Mutating a helical minibinder against a chagasin domain protein

The starting design is a 93-residue helical minibinder set against a proteinase inhibitor I42 chagasin domain-containing protein from Candidatus Methanolliviera hydrocarbonicum. All structures and binding effects here are computed estimates, and none has been tested by experiment.

Target sequence: MKPFEYLGHTAVKLDMGDDGREVELEEGQNLVITLKAYATAGYTWEVAELNEQVLHLVKKESKPVSKAIGAPIMETFRFEAVKAGQTALKLVYHLPWEKNVDVEPLETFSAQVVIR

Starting binder sequence: GELEEFIDYLLKELKKLKKRVKKMKYEKVKKKLLRRIDNLMDFFKSIKSGKYDPKYEDFVEFFADNEEARIQSLAIIFVNFVKEIEKIMKKYQ

A model of the two together, with the target as the first chain:
Amino acid sequence: MKPFEYLGHTAVKLDMGDDGREVELEEGQNLVITLKAYATAGYTWEVAELNEQVLHLVKKESKPVSKAIGAPIMETFRFEAVKAGQTALKLVYHLPWEKNVDVEPLETFSAQVVIR
Amino acid sequence: GELEEFIDYLLKELKKLKKRVKKMKYEKVKKKLLRRIDNLMDFFKSIKSGKYDPKYEDFVEFFADNEEARIQSLAIIFVNFVKEIEKIMKKYQ
């Protein structure tokens, strides 16, 4: 562990470019993932795979880029590392009313999270 | 108001699409398309009633102060959906 990691509860921050990465956290550390969504077409990000006993979803927040029609929304997921271990984390970008049907998500975000 | 009337129009159009899908011969695809239509109709009804699933909150809040924008978004959703359903219907005649 590097000395400067000790100085704060610095969250690990990811975006779409980090899709497929392995991420290391310490217990109590936050993981923050920010992804773009075009809600005017009905799409949103949702957690599809997560072991909540290892990594807990604290909250999802959404902030529009502007009030212009068709402007994207930045959707931010905050997780807390609860327990040493590991979990797959998968987010899907889909139409939320498409339930109980076999419809593929438009996009996915995946990460392997390892907690020390 | 205008939003409710537009939603009623969209629901009526989805009912017409549903009747067309019911005429399909390929049972597996037909059942899936009927379910997808029902899901979208339920979503539109929830917007009309104001009693919606919390996961729709981003969509609803985004339009809260602009009825015209809400109507346009619902229209976009409807048109994209119908185009996709019709493409599938054409493929699985």

The binder's second helix lies along a target loop running from Pro96 to Val103. Binder residues Asn39, Leu40 and Phe43 gather around target Trp97, while Arg36 forms a salt bridge with target Glu98. On the binder's third helix, Tyr56 rests against target Pro96 and Trp97, and Asp58 pairs with target Lys60. The fourth helix covers the target's short Ala39 to Ala41 helix and its Ile69. From here on, residues belong to the binder unless marked as the target's, and each candidate is made from the running best, initially the starting design.

Consider F43I+I77L. Relative to the running best, predicted affinity is sharply lowered. Phe43, on the second helix, and Ile77, on the fourth, both lean on target Trp97, and Ile77 also covers target Ala41 and Gly42. The candidate cannot be placed reliably on the target. Both replacements are hydrophobic, which suggests that shape matters here, though the two effects cannot be separated.

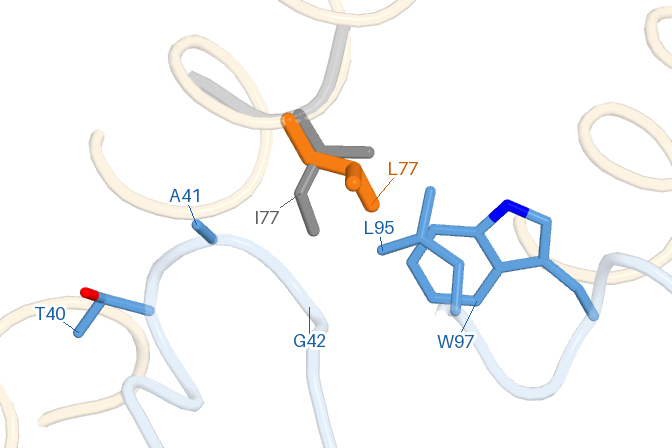
I77L near target Ala41, Gly42 and Trp97, with the candidate overlaid on the earlier pose, the old side chain gray, the new one orange and target residues blue. In every panel, a dashed line is a polar contact in that particular model; the discussion ignores those that don't recur across predictions.

Predicted binding under E27K+D58S is essentially preserved, and the running best stays. Position 27, on the second helix, makes no lasting target contact with either charge. Ser58 gives up the salt bridge to target Lys60, keeps a hydrogen bond to target Ser62 and adds one to target Glu75, whose charge sat uncomfortably close to Asp58. The lost attraction and the relieved repulsion may roughly cancel.

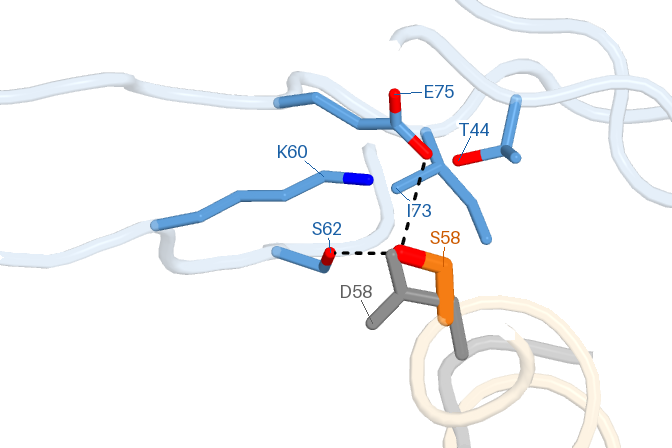
D58S with target Lys60, Ser62 and Glu75.

Computed affinity following F62N+F81Y, with the running best as reference, decreases steeply. Phe62, on the third helix, lies against target Thr40, Pro64 and Ile73, while Phe81, on the fourth, only grazes target Glu98. One mutation trades a ring for a small amide and the other adds a hydroxyl. No dependable pose emerges to show which is responsible.

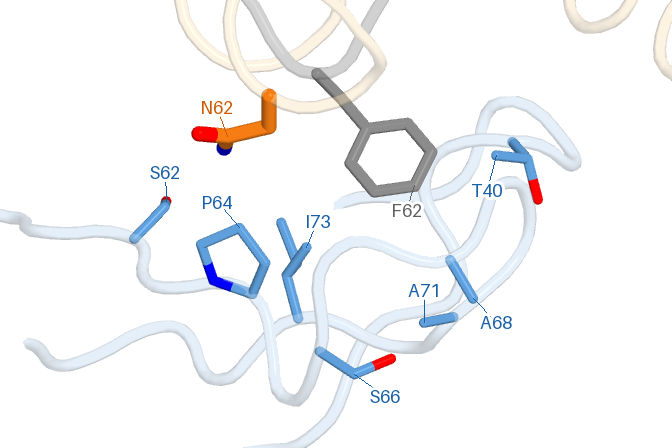
F62N with target Thr40, Pro64 and Ile73.

With N39E+S73N, the binder is predicted to rank far below the running best. Both original residues hydrogen bond to the target backbone, Asn39 at Trp97 and Lys99, and Ser73 at Thr40. Glutamate lacks the donor group of asparagine, and asparagine needs more room than serine. Either could spoil a close polar fit, but the model settles on no clear arrangement.

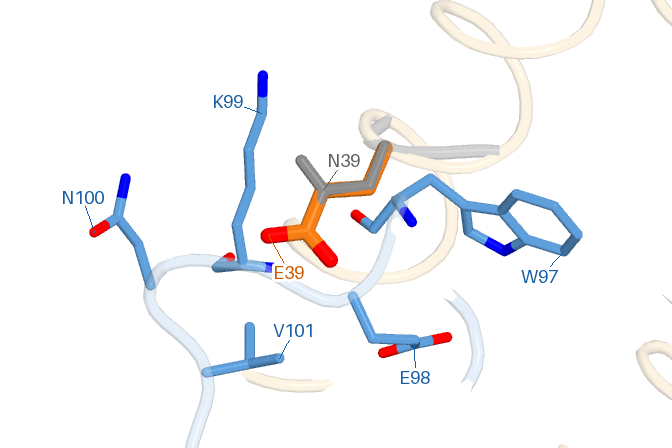
N39E near target Trp97, Glu98 and Lys99, with the candidate overlaid on the earlier pose.

What L40D does to modelled binding is weaken it greatly. Leu40, on the second helix, presses against target Trp97, and with aspartate there the complex has no trustworthy pose. The likely cost is that of putting a short, charged side chain where a nonpolar one covered the indole ring, with target Glu98 also nearby.

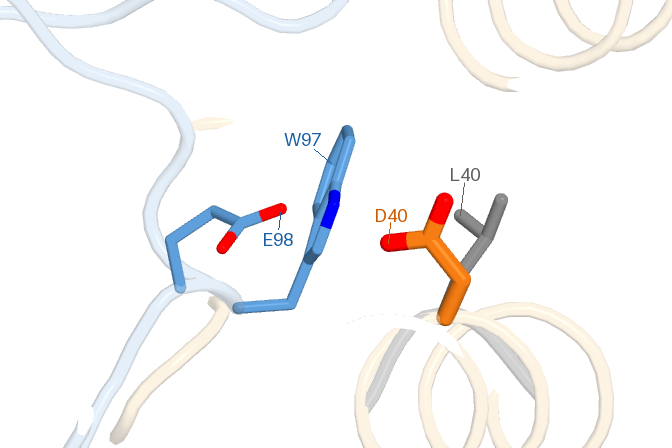
L40D near target Trp97 and Glu98, with the candidate overlaid on the earlier pose.

Status of R35H+F81R: predicted affinity much diminished versus the running best. Arg35, on the second helix, lies against target Val101, and Phe81 sits at the fringe near target Glu98. Histidine has less reach than arginine, and arginine at 81 puts a charge in place of a ring that may support the binder's own packing. The pose is too uncertain to assign blame.

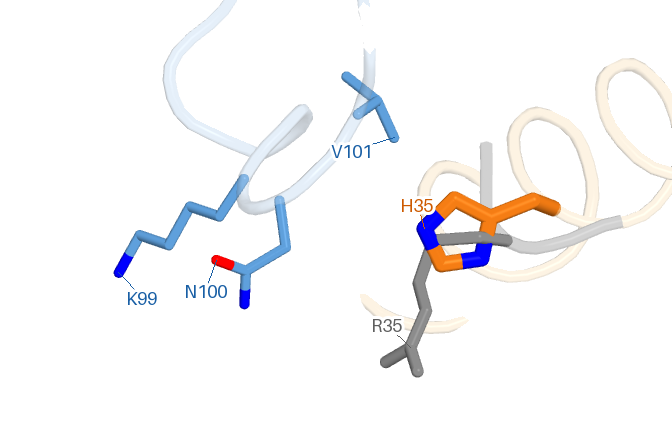
R35H with target Lys99, Asn100 and Val101.

Consider Q72F. Relative to the running best, predicted affinity is raised. Gln72, on the fourth helix, only brushes target Ile69, whereas Phe72 settles against both Ile69 and Thr40 of the target. The ring plausibly covers nonpolar surface that the polar amide left underused. Although Lys32 loses its packing against target Asp102, this candidate becomes the running best.

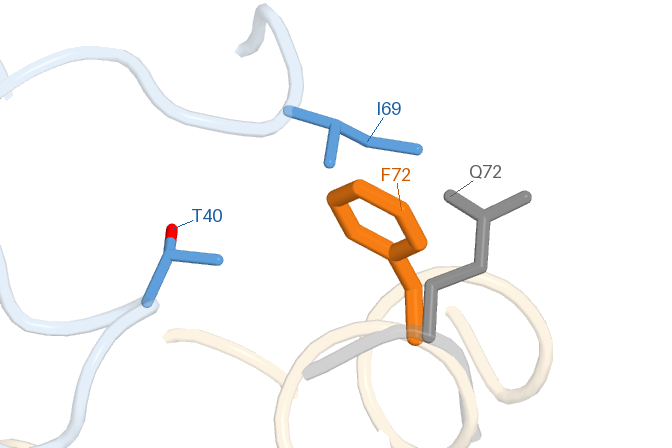
Q72F with target Thr40 and Ile69.

Modelled binding under E86K is preserved. Neither glutamate nor lysine at this fourth-helix position has a persistent contact with the target. Salt bridges from Asp53 to target Lys99 and from Lys55 to target Glu46 drop out at no apparent cost, suggesting that they contribute little. The mutation is not kept.

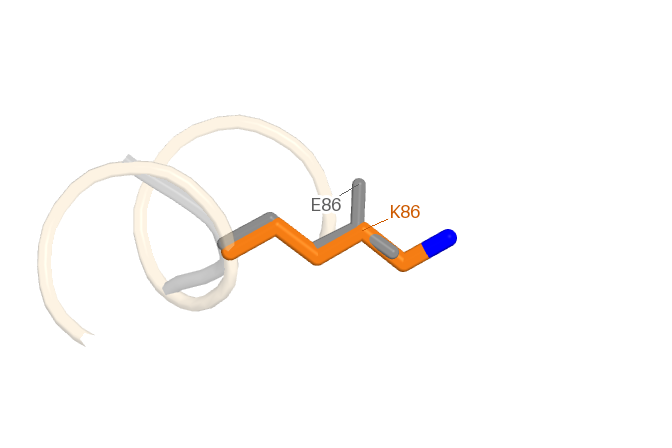
E86K, with no target residue close enough to be drawn.

Predicted affinity following R36L+F43Y decreases markedly against the running best. Leu36 still touches target Glu98 and Val101, but it cannot form arginine's salt bridge and no longer reaches target Val103. Tyr43 stays on target Trp97 and adds target Pro96. The whole binder shifts, bringing Lys55 to target Ile73 and Glu75 and breaking the hydrogen bond from Lys32 to the backbone of target Asp102. The new contacts evidently do not compensate, and the loss of Arg36 is a plausible cause.

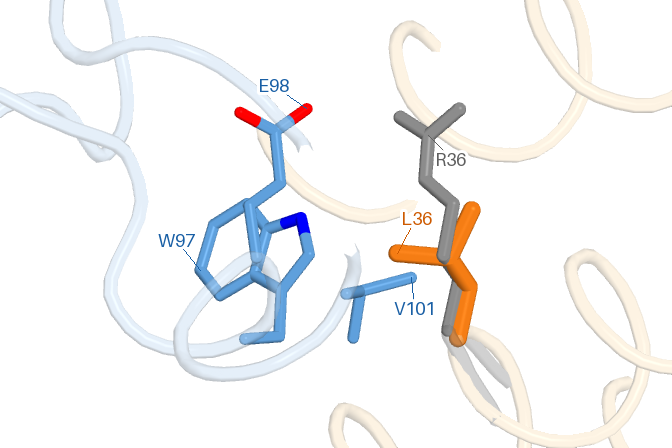
R36L with target Trp97, Glu98 and Val101, the old binder overlaid on the new pose.

With D58E, the binder is expected to rank alongside the running best. In the current model Asp58 hydrogen bonds to target Ser62, and the longer glutamate instead forms a salt bridge with target Lys60. It remains near the like charge of target Glu75, so this looks like an even exchange of polar partners. Asp58 stays.

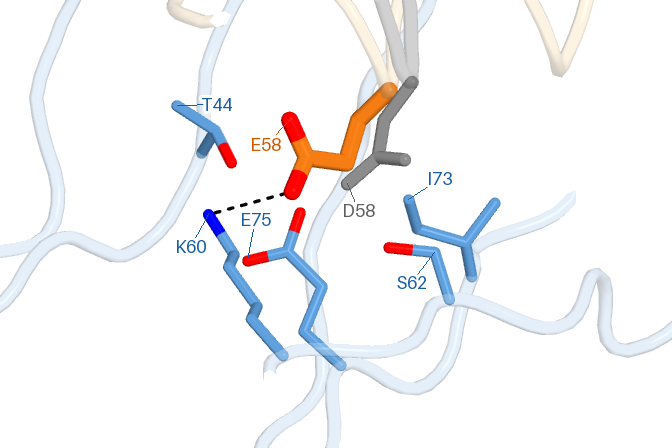
D58E with target Lys60, Ser62 and Glu75.

What D58E+I77L does to predicted binding is weaken it severely, leaving no reliable pose. Since D58E alone is neutral on this same design, suspicion falls on I77L. Leucine has the volume of isoleucine but branches farther from the backbone, which may fit poorly where target Ala41, Gly42 and Trp97 meet.

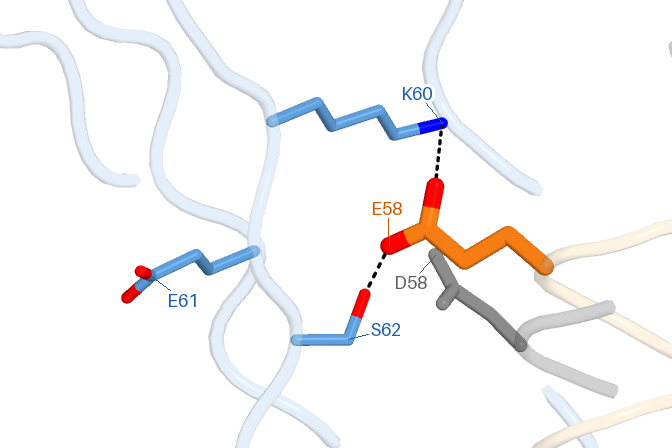
D58E with target Lys60, Glu61 and Ser62.

Status of R36H: computed affinity greatly diminished versus the running best. Arg36 lies along target Val101 and Val103 and offers its charge to target Glu98. Histidine is shorter and mostly neutral, and the candidate finds no convincing placement. Together with the leucine candidate, this suggests that the site needs both length and positive charge.

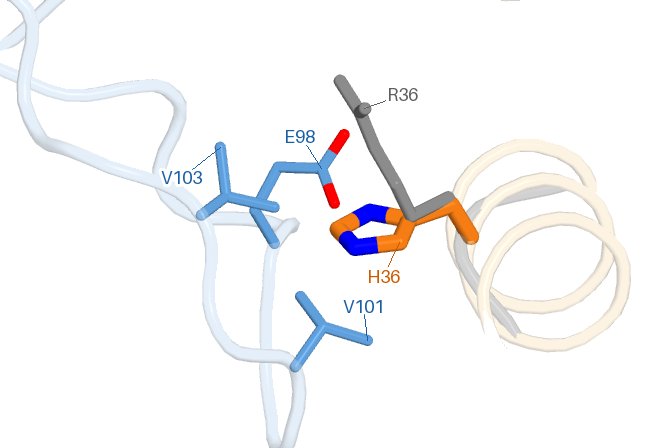
R36H near target Glu98, Val101 and Val103, with the candidate overlaid on the earlier pose.

Consider L40F+F81Y. Relative to the running best, predicted affinity is lowered by a wide margin. Phe40 keeps the contact with target Trp97, and Tyr81 now meets target Leu95, Trp97 and Glu98, hydrogen bonding to Glu98. Meanwhile Arg36 stops packing against that glutamate. The contacts do not explain so large a drop, though crowding by one or both larger side chains is possible.

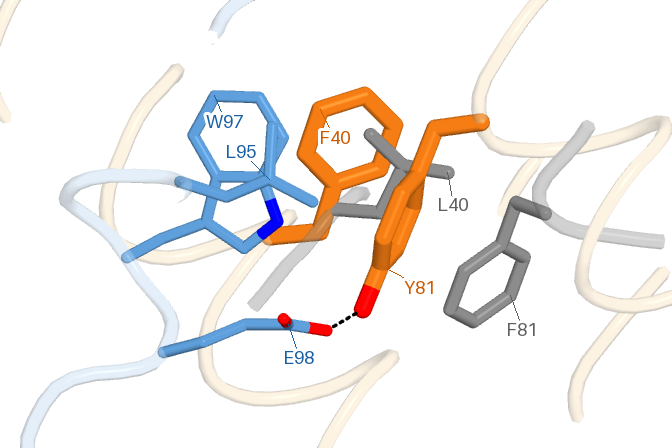
L40F+F81Y with target Leu95, Trp97 and Glu98.

Predicted binding under F43Y is preserved, and the mutation is not carried forward. Tyrosine lies on target Trp97 as phenylalanine does, so the hydroxyl seems tolerated, even as Arg35, Arg36 and Asn39 shed some contacts with the target loop. This points to R36L as the main liability in R36L+F43Y.

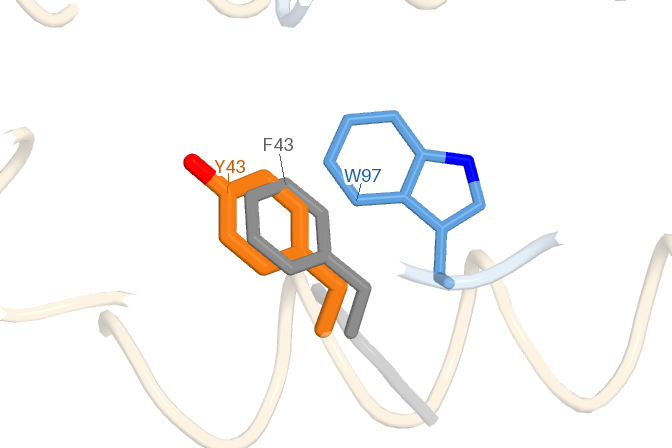
F43Y with target Trp97.

Computed affinity following F59Y+F62N increases over the running best. On the third helix, Tyr59 only skims target Ala39, much as Phe59 did. Asn62 gives up the packing of Phe62 on target Pro64 and Ile73, while neighboring Phe63 gains a contact with target Ala39. The helix may seat better this way, but the contacts offer no full explanation and neither mutation can be credited alone. Asn62 is clearly acceptable in this setting, which casts more suspicion on F81Y in the earlier pairing. Both mutations join Q72F in the running best.

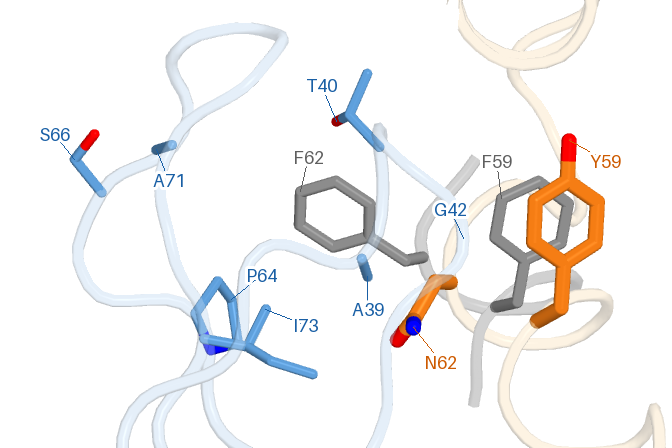
F59Y+F62N with target Ala39, Pro64 and Ile73.

With F43I, the binder is predicted to rank far below the running best. Ile43 still touches target Trp97, but Asn39 loses its packing on that ring and Phe63 loses target Ala39. Since tyrosine is tolerated here, the position appears to need a flat aromatic face that branched isoleucine cannot supply.

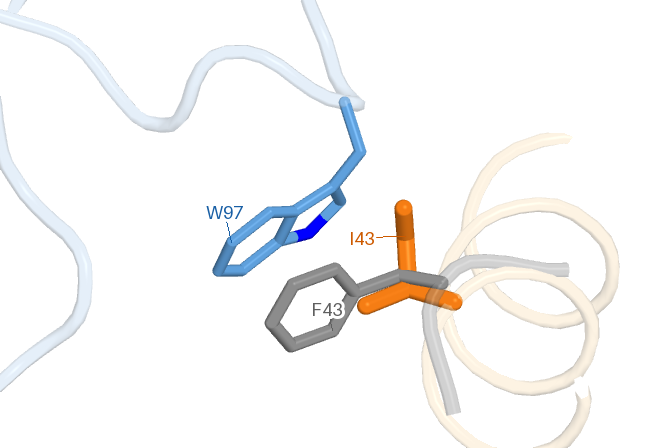
F43I with target Trp97.

What D53K+E68P does to modelled binding is leave it about as is. Position 53 lies in a loop and position 68 near the start of the fourth helix, where proline is often accommodated. Neither holds a regular target contact before or after, and the running best is unchanged.

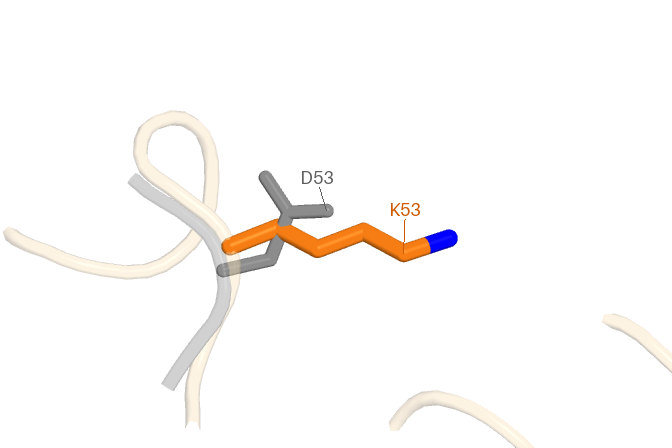
D53K, with no target residue close enough to be drawn.

Status of D42E+D58E: predicted affinity diminished versus the running best. Position 42, on the second helix, stays clear of the target. Glu58 touches target Lys60 but lacks the salt bridge that Asp58 makes in this design. Tyr59 and Asn62 pick up contacts, while Phe63 leaves target Thr40 and Ala69 leaves target Ile69. A small reseating may be the cost, but it cannot be pinned on either mutation, and both are dropped.

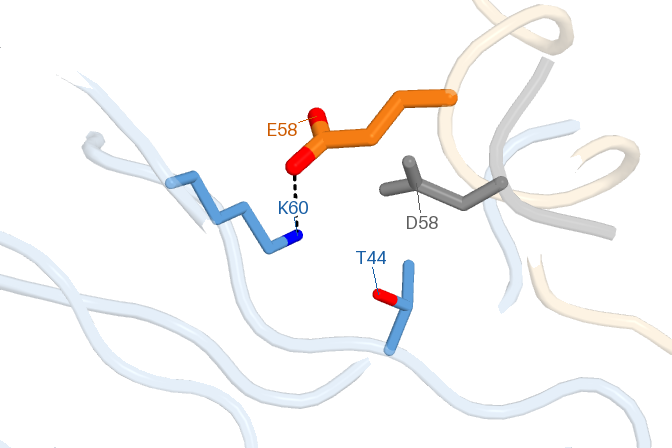
D58E with target Thr44 and Lys60.

The best design overall carries F59Y+F62N+Q72F. It is predicted to bind far better than the starting design, and its interface is modelled with confidence.

Final binder sequence: GELEEFIDYLLKELKKLKKRVKKMKYEKVKKKLLRRIDNLMDFFKSIKSGKYDPKYEDYVENFADNEEARIFSLAIIFVNFVKEIEKIMKKYQ

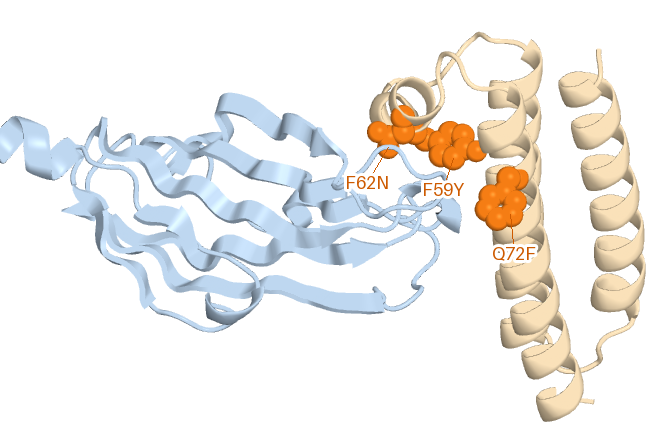
The whole final complex, with the target pale blue, the binder pale orange and the side chains that differ from the start as orange spheres.

The predictions favor a closely fitted surround for target Trp97: an aromatic ring at 43, leucine at 40 and isoleucine at 77, with Tyr56 alongside. Along the same target loop, they favor a long, positive arginine at 36 for target Glu98, Val101 and Val103. Asn39 and Ser73 make backbone hydrogen bonds that appear worth keeping, although they are only mutated together.

Around target Ala39 to Ala41 and Ile69, the predictions favor nonpolar cover, with phenylalanine at 72 joining Phe63, Ala69 and Ile76, and with Tyr59 and Asn62 taken as a pair. Position 58, near the opposing charges of target Lys60 and Glu75, is more permissive, and charge reversals away from the interface bring no predicted gain. The models argue against a negative charge at 40, isoleucine at 43, a shorter neutral residue at 36 and probably leucine at 77. Replacing Phe81 also looks risky, though that evidence comes only from paired mutations.